Our starting design is an antibody Fv that sits against a largely helical surface of SPIN, the myeloperoxidase inhibitor of Staphylococcus aureus.

Here is the target: GSTGSKCYSQNGLVLHCDANFLEHELSYIDVLLDKNADQATKDNLRSYFADKGLHSIKDIINKAKQDGFDVSKYEHVK

And here is the starting design: VH: EVQLVESGGGLVQPGGSLRLSCAASGFTLGEYLMHWVRQAPGKGLEWVASIHTKLGLIYYADSVKGRFTISADTSKNTAYLQMNSLRAEDTAVYYCARQRLRGLAYWGQGTLVTVSS VL: DIQMTQSPSSLSASVGDRVTITCRASQRLDDYRYVAWYQQKPGKAPKLLIYSDTSLQSGVPSRFSGSRSGTDFTLTISSLQPEDFATYYCQQGSHTSPSTFGQGTKVEIK

Backbone model:
Amino acid sequence: GSTGSKCYSQNGLVLHCDANFLEHELSYIDVLLDKNADQATKDNLRSYFADKGLHSIKDIINKAKQDGFDVSKYEHVK
Amino acid sequence: EVQLVESGGGLVQPGGSLRLSCAASGFTLGEYLMHWVRQAPGKGLEWVASIHTKLGLIYYADSVKGRFTISADTSKNTAYLQMNSLRAEDTAVYYCARQRLRGLAYWGQGTLVTVSS
Amino acid sequence: DIQMTQSPSSLSASVGDRVTITCRASQRLDDYRYVAWYQQKPGKAPKLLIYSDTSLQSGVPSRFSGSRSGTDFTLTISSLQPEDFATYYCQQGSHTSPSTFGQGTKVEIK
């Protein structure tokens, strides 16, 4: 495949759609970790990431790291 | 290229109203935390309000709560600051800024609001 | 509310001097909060120098650095240049709560 996020089609069917982690989504990690943030907002973000196959805060951080973002500030997240 | 252009400033009497606009280009405004920051003549920076349209987040400084309203029209890629019940101490240059990561990386040039009798 | 107490309010320095500006947060900052540093020249919008406590913004000279120790955040200019005479601000922020700026430090030619 090419660099960056691409949907891949073969024989007229979409076989794989792999989206890169976006720079602005780093703010969503900070929201999820903020103990004072609104719970409904956190639940919406968890659903947003779950739709992408990212089911925990660790999965989200690992995807950001895989896609080249600096996640060193989150090294102690359990 | 990311650009932010503020407009709507001017001279207004105490108790009056103004609406400031922040026209954004080079990015989708609703995906980012947008800020208004003001600076009274000869004074320091004061954060005023923030909005993240996609996440539904809105915050105000105590000094403006109940008087100012931040909003955005994503179809026009524009943020707004509705300023009501203006006071002399609201006199300032108002900047629009976009957060990038953990800092305000992009700023407009500012628009001057003067509140005077 | 988190207050940022910036010191000094002004200083005089010569080209080549090492300059240190400090902001103290009124309480410890959670990991999702940050401190950023800005430079502002008269008639211009502020310019981001340091983000996320210690990270150098793209295009900013390496003579600028940020550090933290507990509630103290420091901007250092290792060798002051003529273009560095300006006013500097710290800012505490997050994605989910009100932000605050320090009151500023004016760096002037000695």

Every structure here is computed, and every change in binding is a model's assessment of the interface, not a measurement. Numbering runs sequentially along each chain, without an antibody scheme, and binder residues are called heavy or light.

Heavy CDR3 reaches target Glu23, Leu26, Asp30, Lys73 and Tyr74. Heavy CDR1 meets target His24, and heavy CDR2 rests against target Tyr28 and Leu45. The light chain covers the target from Ser27 to Ala37 and also reaches Lys73. Each variant is built on the best design so far.

We begin with heavy p.Arg100His + p.Leu101Lys. The arginine forms a salt bridge with target Glu23, and the leucine lies against Glu23 and Leu26. Predicted binding falls far behind that of the starting design. The model cannot place this variant reliably, and either the missing arginine or the newly charged neighbour could be responsible.

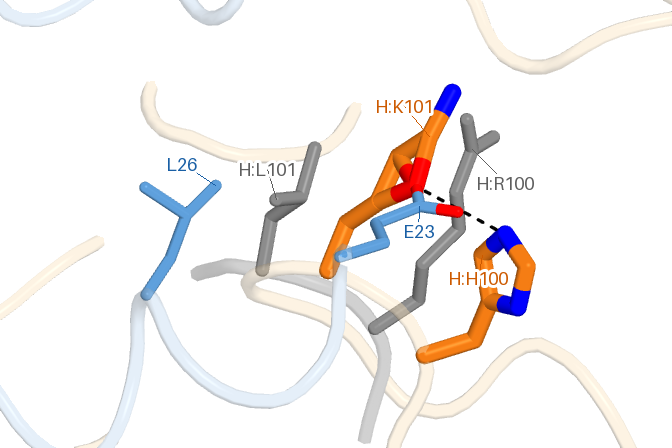
Heavy p.Arg100His + p.Leu101Lys beside target Glu23 and Leu26, with old side chains gray, new ones orange and target residues blue. The close-ups each come from a single predicted structure, whose polar contacts are dashed; the description keeps to bonds found in a majority of the models.

Next is light p.His95Asn. The histidine touches target Ser27 and hydrogen-bonds to target Asp30. The mutation is expected to make little difference to binding, so the starting design stays. Asparagine keeps only the Ser27 contact, which suggests that this hydrogen bond is dispensable.

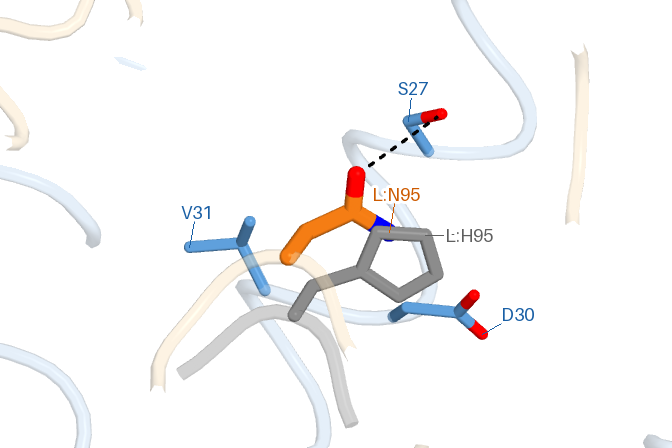
Light p.His95Asn with target Ser27, Asp30 and Val31.

Heavy p.Glu31Asp shortens an acidic side chain that hydrogen-bonds to target His24. Predicted affinity improves, and we carry the mutation forward. Aspartate now nestles against His24, and heavy His52 gains contact with target Tyr28. Some hydrogen bonds disappear elsewhere, but so does a close approach between the positive charges of light Arg68 and target Lys73. The shorter side chain may let the whole Fv settle more comfortably.

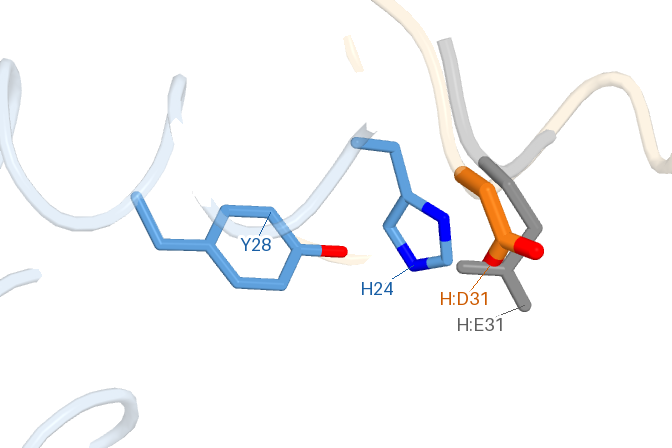
Heavy p.Glu31Asp with target His24 and Tyr28.

Now take heavy p.Arg102Trp. The arginine pairs with target Asp30 but lies near the like charge of target Lys73. Modelled binding resembles that of the best design so far, and arginine stays. Tryptophan hydrogen-bonds to Asp30 and leans on Lys73, while light His95 loses a hydrogen bond to target Ser27. Relief from repulsion may roughly offset what is given up.

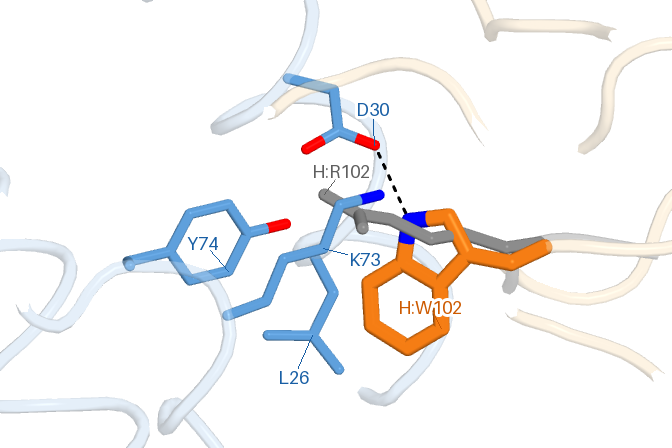
Heavy p.Arg102Trp among target Leu26, Asp30, Lys73 and Tyr74.

Heavy p.Asp31Glu + light p.Ser52Thr changes the aspartate against target His24 and a serine that grazes target Lys73. The pair is predicted to impair binding and is set aside. Glutamate hydrogen-bonds to His24 and makes a backbone hydrogen bond with target Tyr28, while threonine remains marginal. These contacts do not explain the decline, though it agrees with the earlier preference for aspartate.

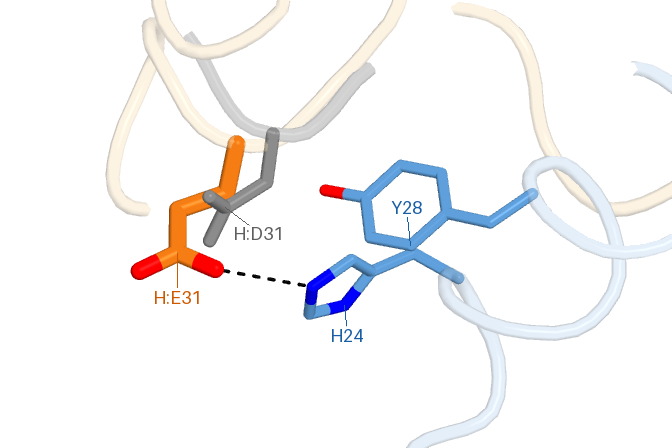
Heavy p.Asp31Glu with target His24 and Tyr28.

In heavy p.Tyr32Asp + p.Leu55Trp, we replace a ring lying on target His24 and a leucine touching target Tyr28 and Leu45. Computed affinity declines. Tryptophan spreads across target Tyr28, Asn44, Leu45 and Tyr48, but aspartate scarcely reaches His24, and heavy His52 leaves Tyr28. Losing the tyrosine may outweigh the added surface, although the two mutations are not tested apart.

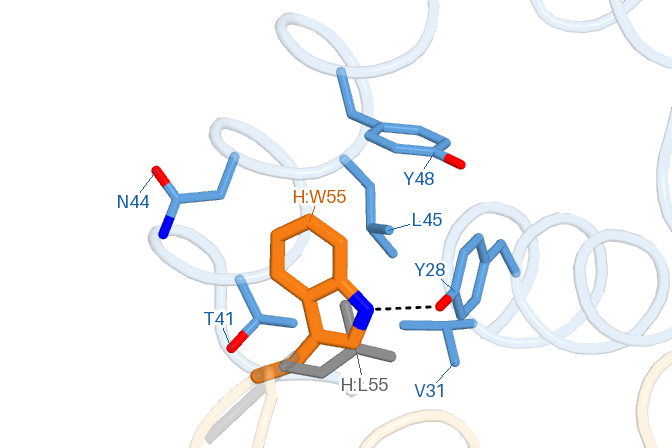
Heavy p.Leu55Trp among target Tyr28, Asn44, Leu45 and Tyr48.

Consider heavy p.His52Lys + p.Arg102Ala. The histidine rests on target Tyr28, and the arginine bridges to target Asp30. Predicted binding trails the best design so far by a wide margin. There is no dependable structure to inspect, but giving up a ring contact and a polar partner together plausibly removes too much support.

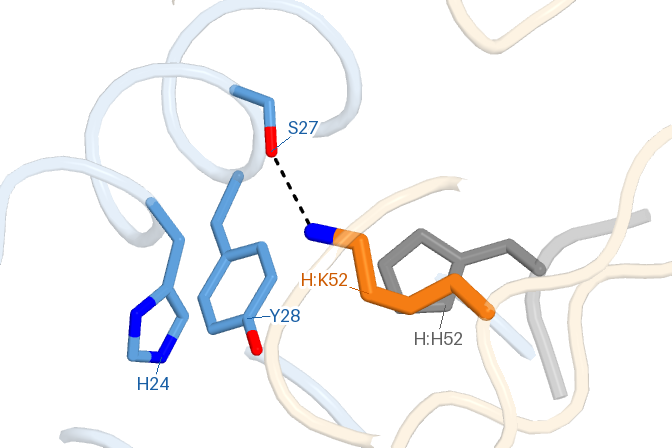
Heavy p.His52Lys near target His24, Ser27 and Tyr28.

Heavy p.Leu101Lys + light p.Asp53Tyr alters the leucine against target Glu23 and Leu26, along with an aspartate that now has no consistent partner. This is expected to impair binding severely, and the variant's placement is uncertain. Both variants with lysine at heavy 101 have fared badly, hinting that the site prefers a nonpolar side chain despite the nearby acid. Neither isolates that mutation.

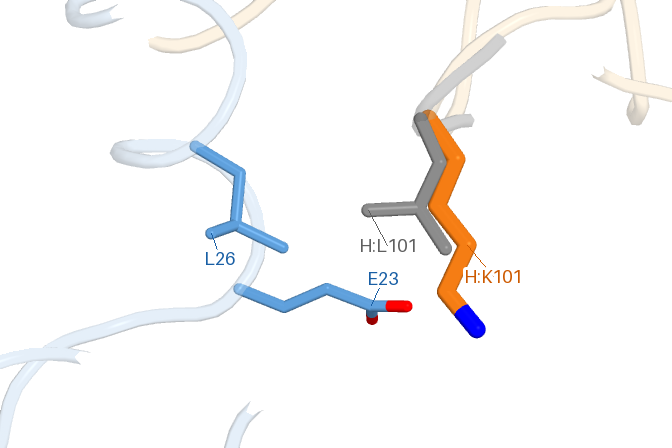
Heavy p.Leu101Lys with target Glu23 and Leu26.

Light p.Thr96Leu replaces a threonine that touches target Val31, Asp34 and Ala37 and hydrogen-bonds to Asp34. Predicted affinity drops sharply, and no convincing arrangement emerges. Leucine is larger and has no hydroxyl, so crowding or lost polarity could be the cause.

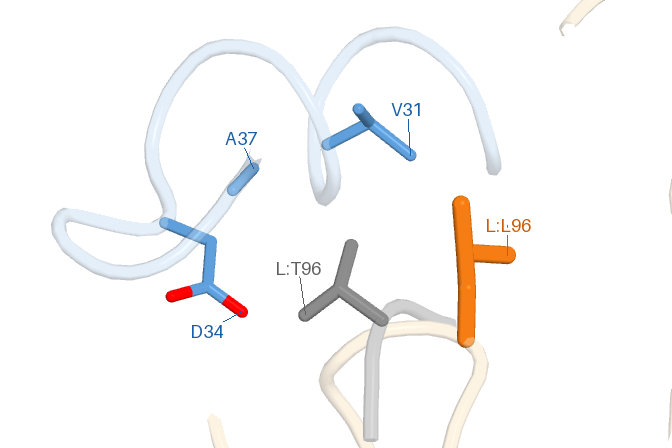
Light p.Thr96Leu, overlaid on the earlier pose, with target Val31, Asp34 and Ala37.

Now we have heavy p.Arg102Tyr + light p.His95Asn. The arginine still sits by target Asp30 and Lys73, and the histidine contacts target Ser27, Asp30 and Val31. Modelled binding surpasses that of the best design so far, and both mutations are kept. Tyrosine lies against Asp30 and hydrogen-bonds to it, asparagine touches Val31, and heavy Lys54 gains a backbone hydrogen bond with target Asn44. Tyrosine may satisfy the acid without repelling Lys73. The asparagine was neutral alone, but in a different background, so it may contribute here.

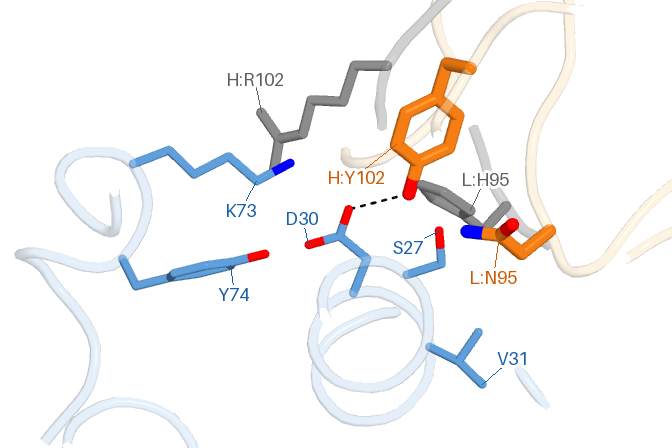
Heavy p.Arg102Tyr + light p.His95Asn with target Ser27, Asp30, Val31, Lys73 and Tyr74.

Heavy p.Leu55Asn + light p.Asn95Tyr changes the leucine on target Tyr28 and Leu45 and the asparagine on target Val31. The pair is predicted to weaken binding greatly. The model finds no trustworthy fit. A polar amide may suit the hydrophobic patch poorly, or tyrosine may be too bulky at light 95.

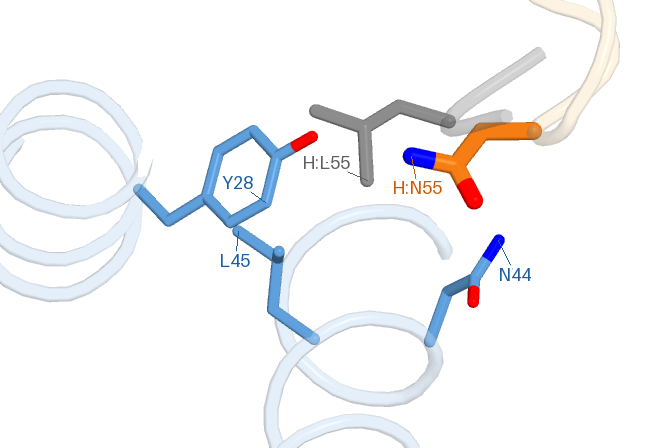
Heavy p.Leu55Asn, overlaid on the earlier pose, with target Tyr28, Asn44 and Leu45.

With heavy p.Leu57Met + light p.Asp31Lys we move to the rim, where the leucine brushes target Thr41 and the aspartate brushes target Asp34. Computed affinity declines steeply. Methionine settles against Thr41, lysine finds no lasting partner, and heavy Lys54 loses its backbone bond with target Asn44. These modest changes hardly explain so large a drop, but notice that placing a positive charge near an acid does not guarantee a salt bridge.

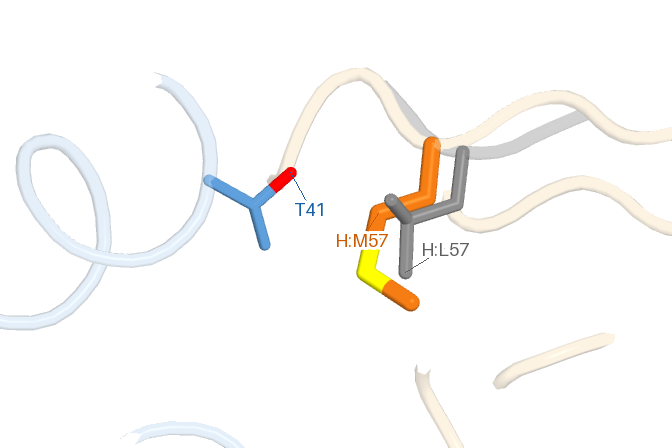
Heavy p.Leu57Met beside target Thr41.

Next comes heavy p.Asp31Glu + p.Tyr102Met. The aspartate touches target His24 and has a backbone hydrogen bond with target Tyr28, while the tyrosine bonds to target Asp30. Predicted binding lags far behind the best design so far, with no reliable placement. Methionine cannot replace the tyrosine's hydroxyl, and glutamate was already disfavored, so both may cost something.

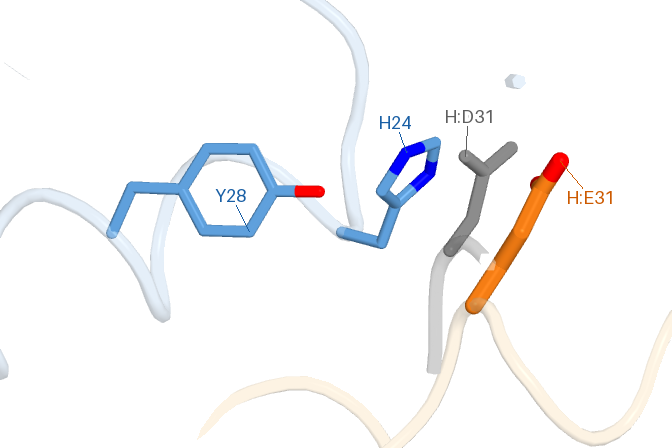
Heavy p.Asp31Glu beside target His24 and Tyr28.

Heavy p.Gly56Ser + p.Arg100Gly changes a glycine with no regular contact and the arginine salt-bridged to target Glu23. This is predicted to improve binding, and both mutations go forward. The new serine only skims target Asn44, and the new glycine target His24, but the pose shifts. Heavy Asp31 trades its earlier contacts for packing against target Leu22 and a backbone hydrogen bond with His24. Heavy Leu55 gains a backbone bond with Asn44. The benefit seems to come from reseating the Fv, and we cannot assign it to either mutation alone.

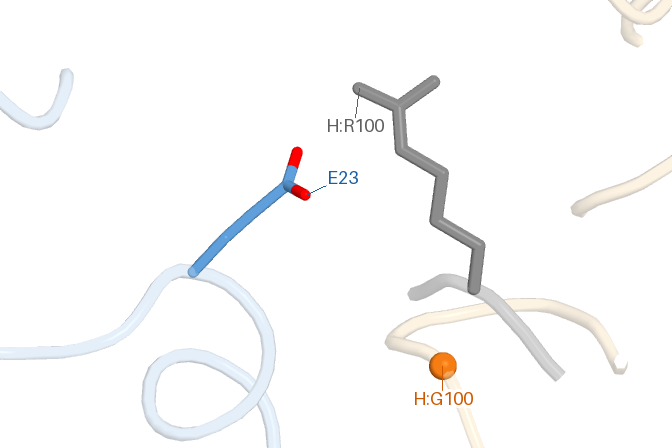
Heavy p.Arg100Gly beside target Glu23.

In this pose, heavy p.Lys54Leu + light p.Asn95Phe replaces a lysine lying along target Tyr48 and an asparagine that hydrogen-bonds to target Ser27 and touches Tyr28. Modelled binding falls far short of the best design so far. Leucine contacts target Tyr28 and Tyr48, and phenylalanine contacts target Ser27, Tyr28 and Val31, without the hydrogen bond. The pose moves again, and heavy Asp31 loses its newly acquired contacts. Extra hydrophobic contact apparently fails to compensate.

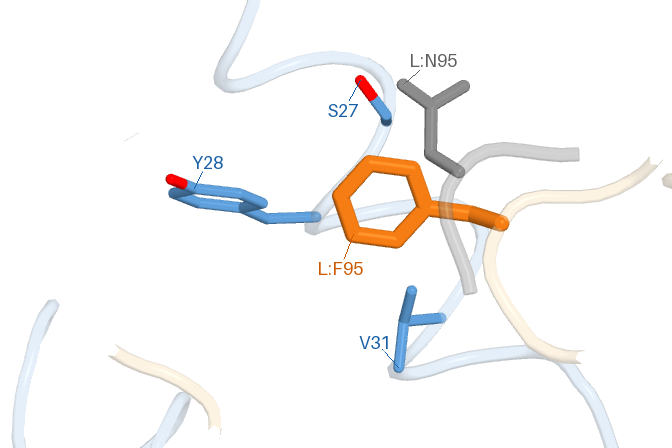
Light p.Asn95Phe with target Ser27, Tyr28 and Val31, the old binder overlaid on the new pose.

Heavy p.Tyr32Phe removes just the hydroxyl from the ring against target His24. Predicted affinity declines dramatically, and the model no longer settles on a pose. The hydroxyl appears to matter, but the contacts do not say why, since it has no hydrogen bond to the target in the best design so far.

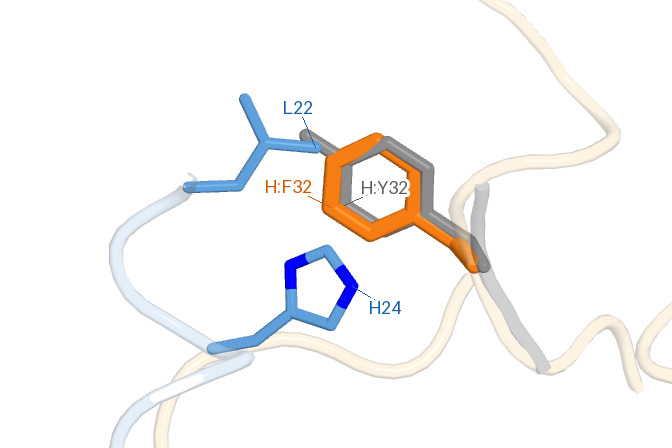
Heavy p.Tyr32Phe, overlaid on the earlier pose, with target Leu22 and His24.

Heavy p.Lys54Val + light p.Thr96Met changes the lysine on target Tyr48 and the threonine, which now meets target Tyr28 and Thr41. The combination is expected to impair binding. Valine retains Tyr48 and methionine additionally reaches target Val31 and Leu45, but light Tyr32 loses target Ala37. As with leucine earlier, bulk at light 96 may disturb the fit, though valine could share the blame.

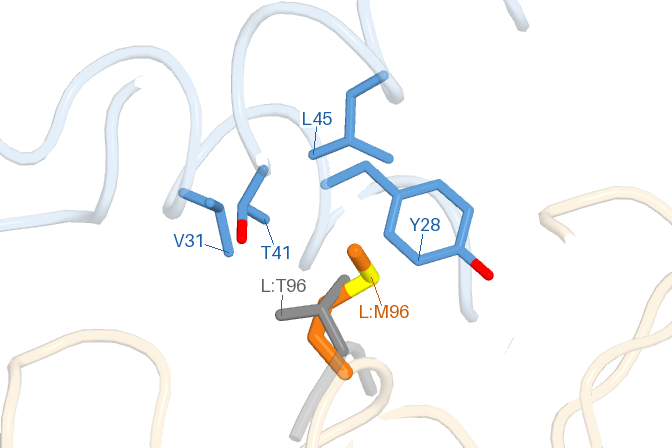
Light p.Thr96Met among target Tyr28, Val31, Thr41 and Leu45.

Light p.Asn95Gln adds a methylene to the amide side chain that bonds to target Ser27 and touches Tyr28. Computed affinity falls heavily. Glutamine touches Ser27 without bonding, and the pose shifts. Heavy Asp31 loses its target Leu22 contact and His24 backbone bond, and heavy His52 its hydrogen bond to target Tyr28, although new packing appears. Since the amide is unchanged, its reach is the likely issue.

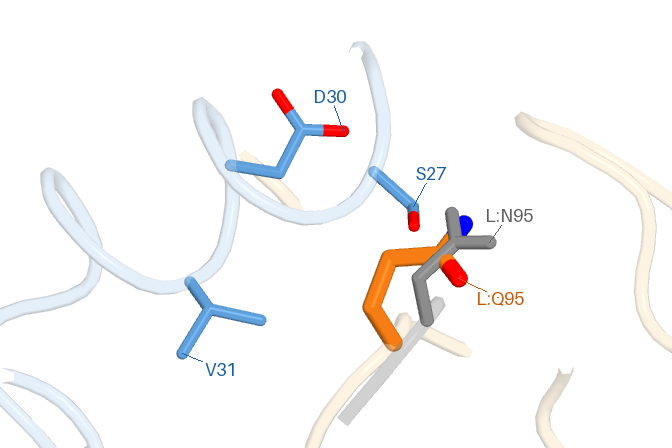
Light p.Asn95Gln with target Ser27, Asp30 and Val31, the old binder overlaid on the new pose.

The best design overall carries heavy p.Glu31Asp + p.Gly56Ser + p.Arg100Gly + p.Arg102Tyr and light p.His95Asn. Its interface is modelled with confidence, and its predicted binding is far better than where we began.

Here is its sequence: VH: EVQLVESGGGLVQPGGSLRLSCAASGFTLGDYLMHWVRQAPGKGLEWVASIHTKLSLIYYADSVKGRFTISADTSKNTAYLQMNSLRAEDTAVYYCARQGLYGLAYWGQGTLVTVSS VL: DIQMTQSPSSLSASVGDRVTITCRASQRLDDYRYVAWYQQKPGKAPKLLIYSDTSLQSGVPSRFSGSRSGTDFTLTISSLQPEDFATYYCQQGSNTSPSTFGQGTKVEIK

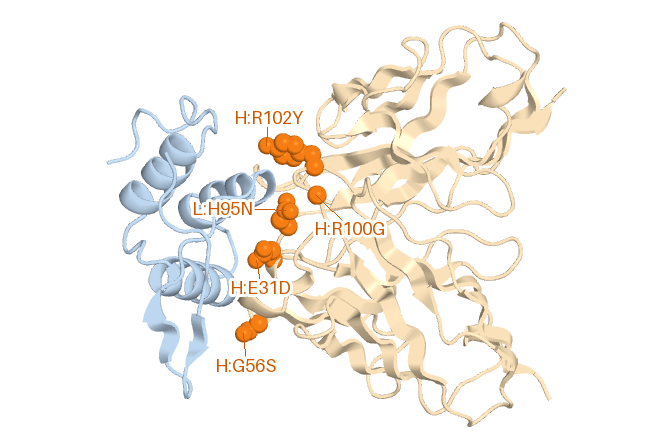
The whole final complex, with the target pale blue, the binder pale orange and side chains that differ from the start as orange spheres.

So what does SPIN want from a binder? Around target Leu22 to Ser27, the predictions favor a short aspartate at heavy 31, a tyrosine complete with its hydroxyl at heavy 32 and, less certainly, a nonpolar leucine at heavy 101. Around target Tyr28, they favor compact polar residues: light Asn95, which bonds to Ser27, and light Thr96. Heavy His52 hydrogen-bonds to that same target tyrosine, heavy Leu55 covers the patch it forms with Leu45 and Tyr48, and heavy Lys54 lies along Tyr48, though our evidence for these comes from paired mutations. Light Tyr32 spans target Asp30 to Ala37 and remains untested.

The predictions also favor tyrosine at heavy 102 and glycine at heavy 100, each alongside its companion mutation, so the original arginine salt bridges need not be preserved. They argue against lengthening heavy Asp31, light Asn95 or light Thr96, and more tentatively against making heavy Leu55 or Leu101 polar. Above all, they favor side chains sized to let the whole Fv sit well, even over larger ones that touch more of the target.